# Editing a nanobody against ribonuclease VapC

The target was the bacterial ribonuclease VapC: MIAEAFLDTNILLYACSAAPDDAEKKARATDLILTTRFALSSQVLQEFIANALRKPALGISESGIDATLELATHAPVKPVDLELIIRAVALRRRFQISHWDATIVAAAQALGCETLYSEDLSHGQDFEGLRVINPFL

The starting nanobody, numbered sequentially like the target, was: EVQLVESGGGLVQPGGSLRLSCAASGGTFSALIRGWFRQAPGKEREFVAAIDADLGMYAYADSVKGRFTISADNSKNTAYLQMNSLKPEDTAVYYCAKNFPTGRKDWGQGTLVTVSS

The predicted pose of the binder on its target:
Amino acid sequence: MIAEAFLDTNILLYACSAAPDDAEKKARATDLILTTRFALSSQVLQEFIANALRKPALGISESGIDATLELATHAPVKPVDLELIIRAVALRRRFQISHWDATIVAAAQALGCETLYSEDLSHGQDFEGLRVINPFL
Amino acid sequence: EVQLVESGGGLVQPGGSLRLSCAASGGTFSALIRGWFRQAPGKEREFVAAIDADLGMYAYADSVKGRFTISADNSKNTAYLQMNSLKPEDTAVYYCAKNFPTGRKDWGQGTLVTVSS
């Protein structure tokens, strides 16, 4: 089944965060994860792990990382390969976004998602049929 | 070959309670996310509740919030739905699913809940 929506890295970080200031965003991210047919990419997972390890204030334990990876085994995960990188370069040029954001958009497009949930990209922006929603507004 | 088996359905009066169970049978099973759905006659199957117990995450449909409680015992490969304050509109066949909400769903065979005087 094709995934309904693609989740950017901050969705996973908020869902797993133990930081008190993240409580409202944690609740919203949790609801998305549990009720949406979501997809991810290898970039999203790498960024999640890197941030969990680098930012102790988030309180994401090794067991939290393991549980998140187990969750990911049940979702489409788009690998970042050369074909995707080439697509991301074109998106970066056309839409004037960062390369890392362009790679997220490229992965979501490649999986046929209609929605990209992201805090950092512009709410409401359309990438050729992929619509960005900031779930925290 | 893993099969999901729902149980605990039955006839109950309005205001009553039931506890549904969803157990895996027939093979190796990992229950990361369990979900409950229901389908009333002539209606589409609708979401009721979902859980990821390892991450401590829970979600409920607005129509059941405050009345239903989902839980899981991963050591027993079982999820539960405690249904309190039942109403006639809760009458439906209740299905559990594993791997919800990802792109793959494996449904159980369903258990009928009838809320009627």

All structures and outcomes here were computed, with each verdict resting on a predicted interface rather than an experiment.

## T102G and R104Y

We began in the binder's CDR3. Thr102 rested against target His74 and Ala75 and hydrogen-bonded to the His74 backbone, while Arg104 had no steady partner.

The modelled interface improved, and both edits entered the parent sequence, our running best. The Gly102 backbone now hydrogen-bonded to target Arg37, Tyr104 bonded to the backbone of target Leu34, and binder Phe100 and Pro101 settled against His74. Either edit may have helped the loop reseat.

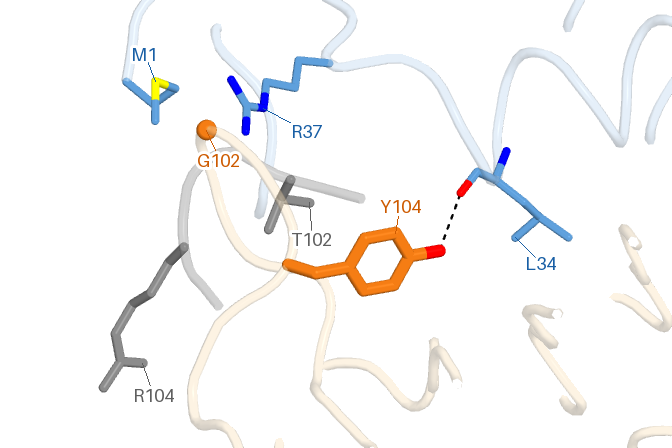
T102G and R104Y near target Met1, Leu34 and Arg37, with the old binder overlaid on the new pose, old side chains gray, new ones orange and target residues blue. Only one of the repeated predictions is pictured each time, with dashes for its possible hydrogen bonds; the description keeps to bonds found in a majority of the models.

## L55V and G102S

Leu55, in CDR2, lay against target Ala67, and Gly102 had its backbone bond to Arg37.

This pair ranked far worse, and the binder could not be placed with confidence. Valine may have been too short, or serine may have crowded the loop.

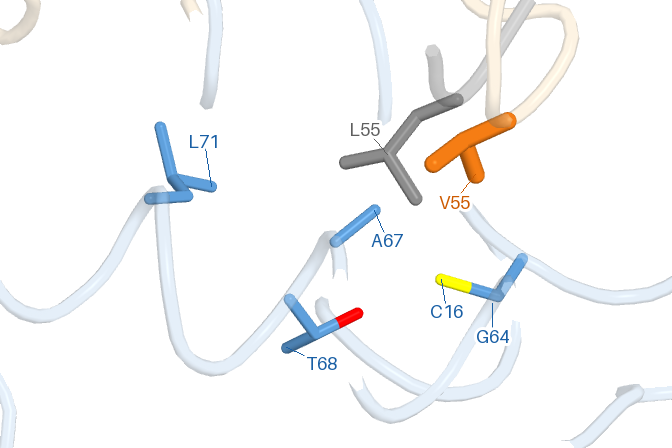
L55V beside target Cys16, Ala67 and Leu71.

## M57W and Y58V

Further along CDR2, Met57 nestled against target Thr30, Ile33 and Leu34. Tyr58 only grazed Thr30 and Leu34.

The variant came out behind in the prediction. Yet Trp57 kept methionine's partners, added target Ala15, Cys16 and Leu71, and hydrogen-bonded to the Ala15 backbone, while Val58 still brushed Leu34. The contacts did not explain the loss.

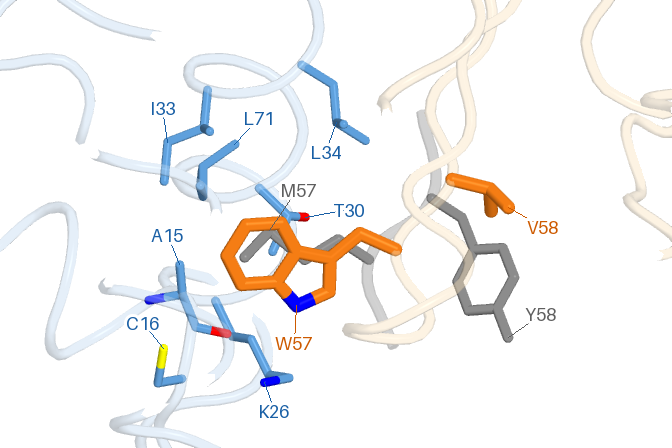
M57W and Y58V near target Ala15, Thr30, Ile33 and Leu34.

## L55P and F100Y

Here the edits replaced Leu55, on target Ala67, and Phe100, on target His74.

Together they were computed to be highly unfavorable, and no reliable pose emerged. Proline may have distorted CDR2, though the added hydroxyl at 100 could also have mattered.

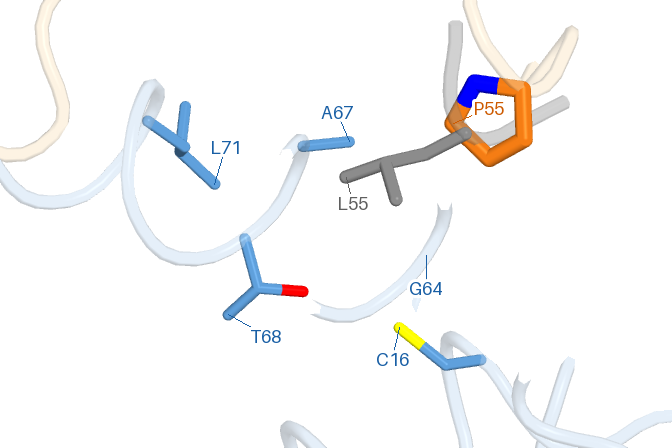
L55P beside target Gly64, Ala67 and Leu71.

## I51L and A59N

Both CDR2 residues faced target Leu34, Ile51 only marginally and Ala59 in close contact.

The design ranked much worse, with its placement uncertain. A larger, polar asparagine might sit poorly against leucine, but the edits were not separated.

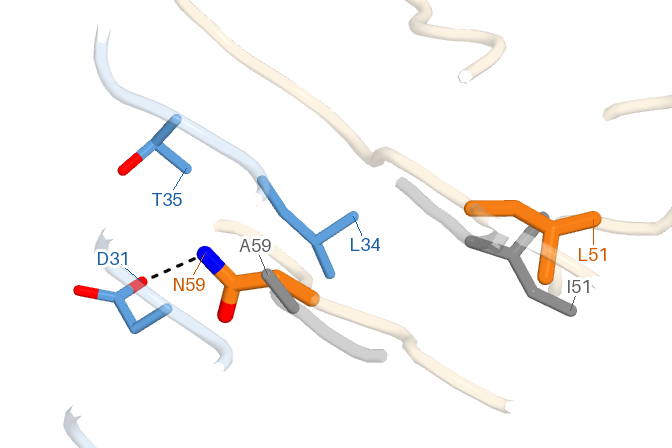
A59N and I51L near target Asp31, Leu34 and Thr35.

## A31I and I33N

In CDR1, Ala31 skimmed target Glu70, and the binder's Ile33 leaned on target Leu34 and Leu71.

These edits were predicted to impair binding severely, leaving no dependable pose. Asparagine between leucines would give up hydrophobic contact, and extra bulk at 31 may have added to the cost.

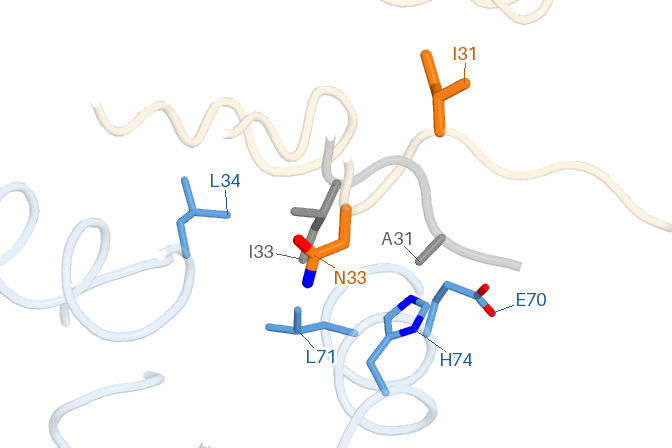
I33N and A31I near target Leu34, Glu70, Leu71 and His74.

## M57Y and P101K

Met57 covered target Thr30, Ile33 and Leu34, while Pro101 sat on target His74.

The pair fell far behind the parent sequence, and the model found no convincing arrangement. Perhaps CDR3 needed proline's rigidity, or the rigid tyrosine fitted less well than methionine.

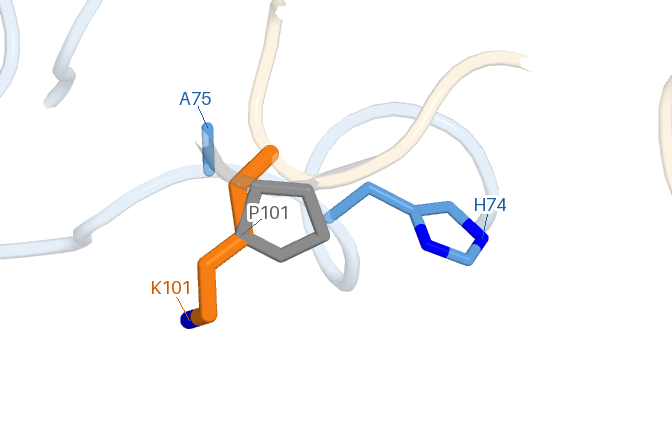
P101K near target His74 and Ala75, with the variant overlaid on the earlier pose.

## A50P

Ala50, at the start of CDR2, pressed its methyl group against target Leu34.

This single edit ranked far worse and left the pose unresolved. Proline lacks a backbone NH and probably disturbed the strand supporting the loop.

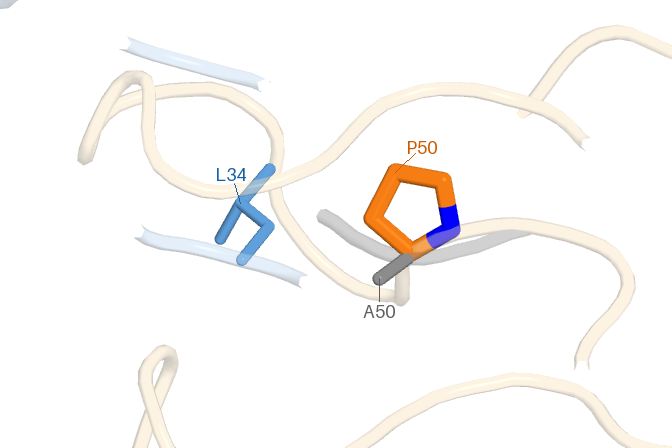
A50P beside target Leu34, with the variant overlaid on the earlier pose.

## A50F and Y58W

This trial enlarged Ala50, next to target Leu34, and Tyr58, which just reached Thr30 and Leu34.

The prediction was strongly unfavorable and offered no trustworthy complex. There may have been no room for a ring at 50, although Trp58 could share the blame.

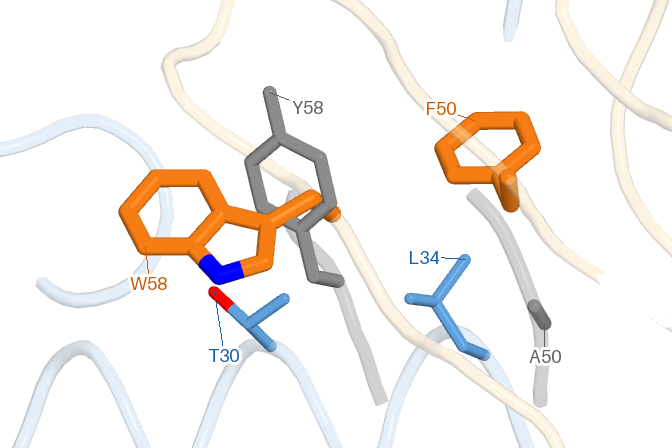
A50F and Y58W near target Thr30 and Leu34.

## N99M

Back in CDR3, Asn99 now made only glancing contact with the target's Ile33.

The modelled interface improved, and Met99 joined the parent sequence. It packed against target Leu34, Phe38 and His74, suggesting that a flexible, nonpolar chain suited this largely hydrophobic patch. Binder Ile33 moved from Leu34 and Leu71 to His74, Phe100 left His74, and Leu55 reached Leu71.

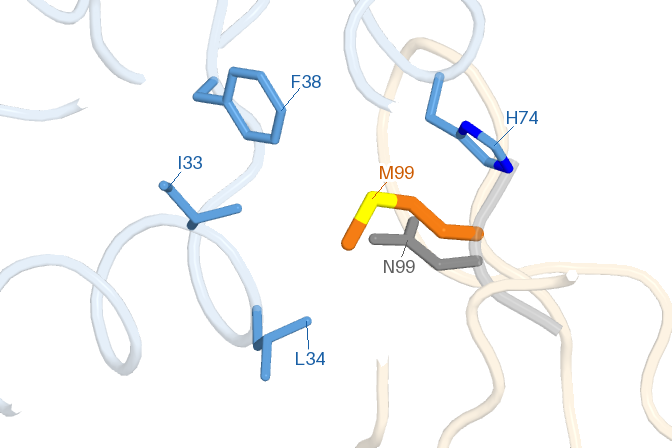
N99M among target Ile33, Leu34, Phe38 and His74.

## L32F and D54A

Leu32, in CDR1, had no consistent partner by now, and Asp54, in CDR2, lightly touched target Ala67.

The variant came out ahead in the prediction, so both edits were kept. Phe32 grazed target His74, Ala54 stayed at the edge of Ala67, and binder Ile33 regained Leu34. Such light contacts explained little, though shedding a charge near a nonpolar surface may have helped.

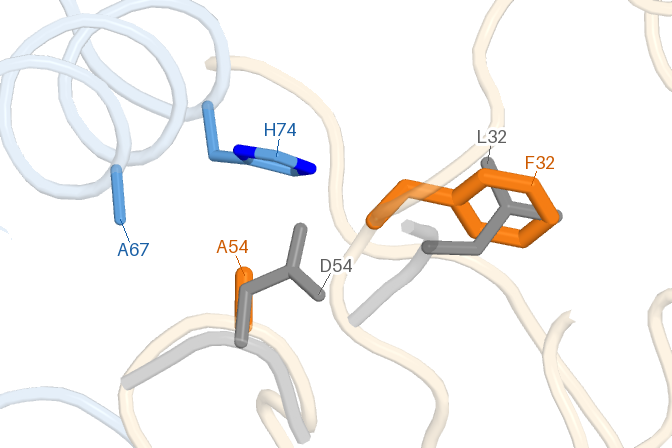
L32F and D54A near target Ala67 and His74.

## I33Y and G102A

Binder Ile33 contacted target Leu34 and His74, also bonding to His74 through its backbone. Gly102 hovered near target Ile2, Arg37 and Pro76.

The modelled interface deteriorated sharply. Tyr33 lay on Leu34 and Leu71, Ala102 merely brushed target Met1, and both position 33 and Met99 lost His74. Added bulk at either site may have loosened the fit around that histidine.

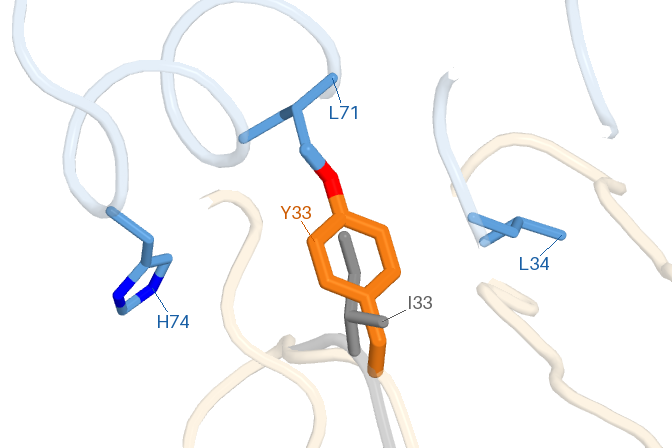
I33Y near target Leu34, Leu71 and His74.

## D52F and Y58T

In CDR2, Asp52 was only loosely in touch with target Leu34 and Leu71, as Tyr58 was with Thr30 and Leu34.

The pair was predicted to improve binding greatly and was carried forward. Phe52 packed against target Glu70 and Leu71, Leu55 traded Leu71 for Cys16, and Thr58 stayed peripheral. Replacing an acid with a ring beside a leucine and a glutamate plausibly helped, although Y58T may have contributed.

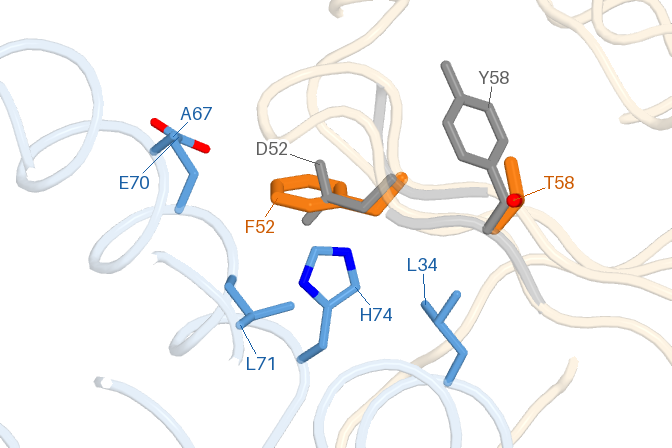
D52F and Y58T near target Leu34, Glu70 and Leu71.

## A50W and P101W

Ala50 abutted target Leu34, and Pro101 now spanned target His74, Ala75 and Pro76.

The double tryptophan ranked far worse and yielded no credible pose. Either large ring could have overfilled a site that suited a compact residue.

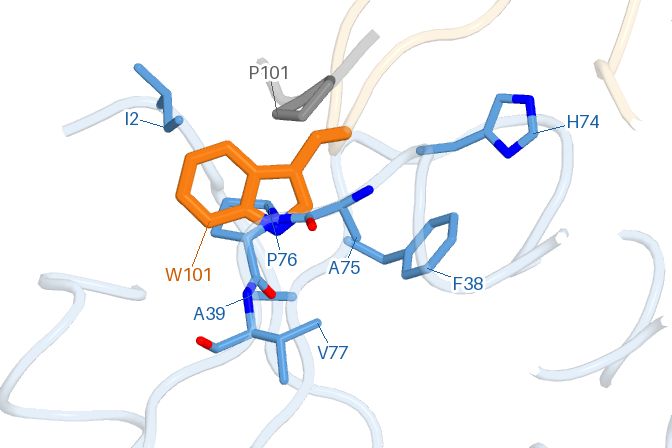
P101W near target His74, Ala75 and Pro76, with the variant overlaid on the earlier pose.

## M99D

Met99 sat among target Leu34, Phe38 and His74.

Aspartate was computed to be very unfavorable here. It hydrogen-bonded to His74 but lost methionine's packing. Binder Ile33 also let go of His74, and Phe52 of Glu70, while Leu55 gained target Gly64. The polar bond apparently could not replace the hydrophobic filling, consistent with methionine's advantage over asparagine.

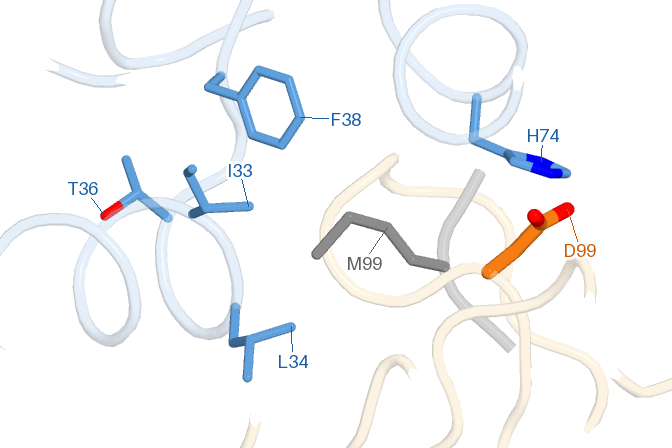
M99D among target Leu34, Phe38 and His74.

## A31L and G103E

Ala31 lay at the fringe of target Glu70 and His74, and Gly103, in CDR3, at the fringe of Arg37.

The design came out far behind. Leu31 did pack on Glu70, and the backbones of Leu31 and Gly102 bonded to His74, but Glu103 only grazed Arg37 and Pro101 lost target Pro76. Giving up glycine may have strained CDR3, though the cause was unclear.

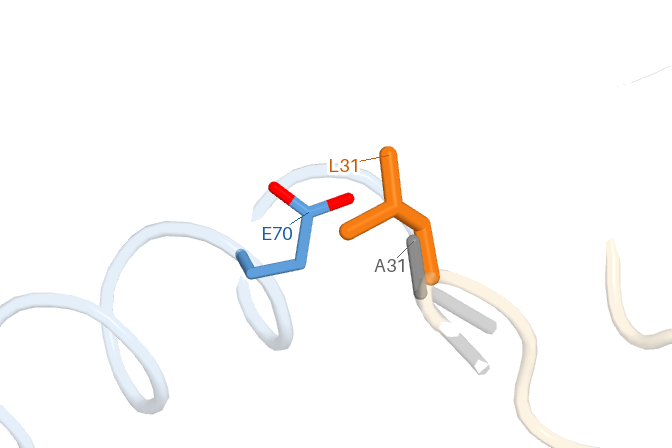
A31L beside target Glu70.

## M57L and G103E

Met57 still bridged target Thr30, Ile33 and Leu34, while Gly103 scarcely met Arg37.

The modelled interface deteriorated greatly. Leu57 held only Thr30, and Glu103 stayed marginal. Ala59 gained target Asp31, but Met99 lost Phe38 and Pro101 lost Pro76. Leucine's shorter reach, a reshaped CDR3, or both may have been responsible.

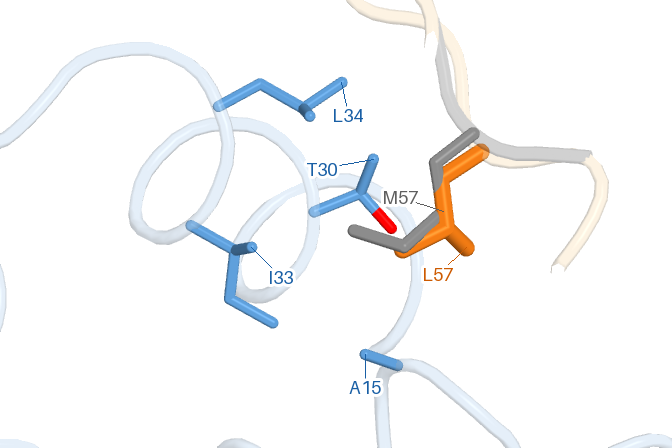
M57L near target Thr30, Ile33 and Leu34.

## M57L and P101N

This trial combined leucine in place of Met57, on target Thr30, Ile33 and Leu34, with asparagine in place of Pro101, on His74, Ala75 and Pro76.

It ranked worse than the parent sequence. Leu57 again kept only Thr30, and Asn101 lost proline's packing, although it and Gly102 formed backbone bonds with the His74 backbone. Those bonds seemingly did not repay the lost nonpolar contact.

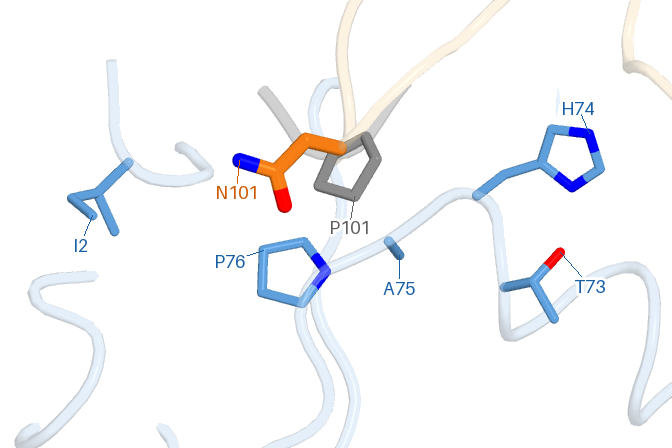
P101N near target His74, Ala75 and Pro76.

## The resulting design

The best design carried L32F, D52F, D54A, Y58T, N99M, T102G and R104Y. It ranked far better than the start and had a confidently predicted interface.

Its sequence was: EVQLVESGGGLVQPGGSLRLSCAASGGTFSAFIRGWFRQAPGKEREFVAAIFAALGMTAYADSVKGRFTISADNSKNTAYLQMNSLKPEDTAVYYCAKMFPGGYKDWGQGTLVTVSS

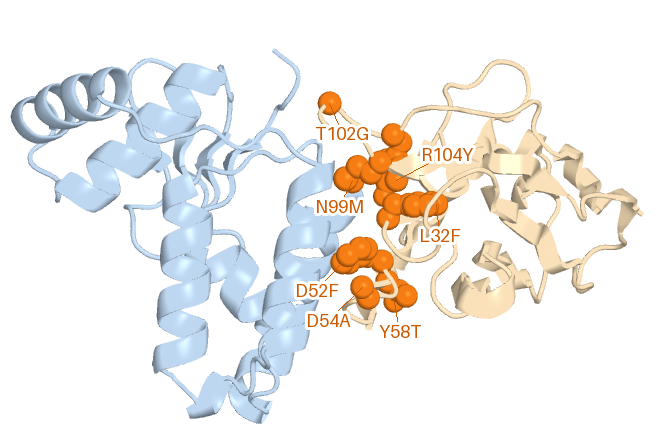
The final complex, with the target pale blue, the binder pale orange and the changed side chains as orange spheres.

## What the predictions favored

The predictions favored nonpolar cover over target Leu34, Leu71 and His74. The clearest case was binder position 99, where methionine, reaching Leu34, Phe38 and His74, outranked asparagine and aspartate in single edits. Binder Ile33 spanned Leu34, Leu71 and His74, Phe32 rested on His74, and Phe52 covered Glu70 and Leu71.

Around these, the preferred design kept small alanines at 50 and 59 against Leu34, Leu55 on Cys16 and Ala67, flexible Met57 across target Thr30, Ile33 and Leu34, and framework Phe47 on Thr35. In CDR3, compact Pro101 lay along His74 to Pro76, while Gly102 and Tyr104 hydrogen-bonded to the backbones of target Ile2 and Leu34, respectively.

The predictions argued against aspartate at 99 and proline at 50. Less certainly, because these edits came in pairs, they disfavored rings at 50, more bulk at 31, replacing binder Ile33, Leu55, Met57 or Pro101, and giving up glycine at 102 or 103. Extra contacts or hydrogen bonds alone did not ensure a better ranking.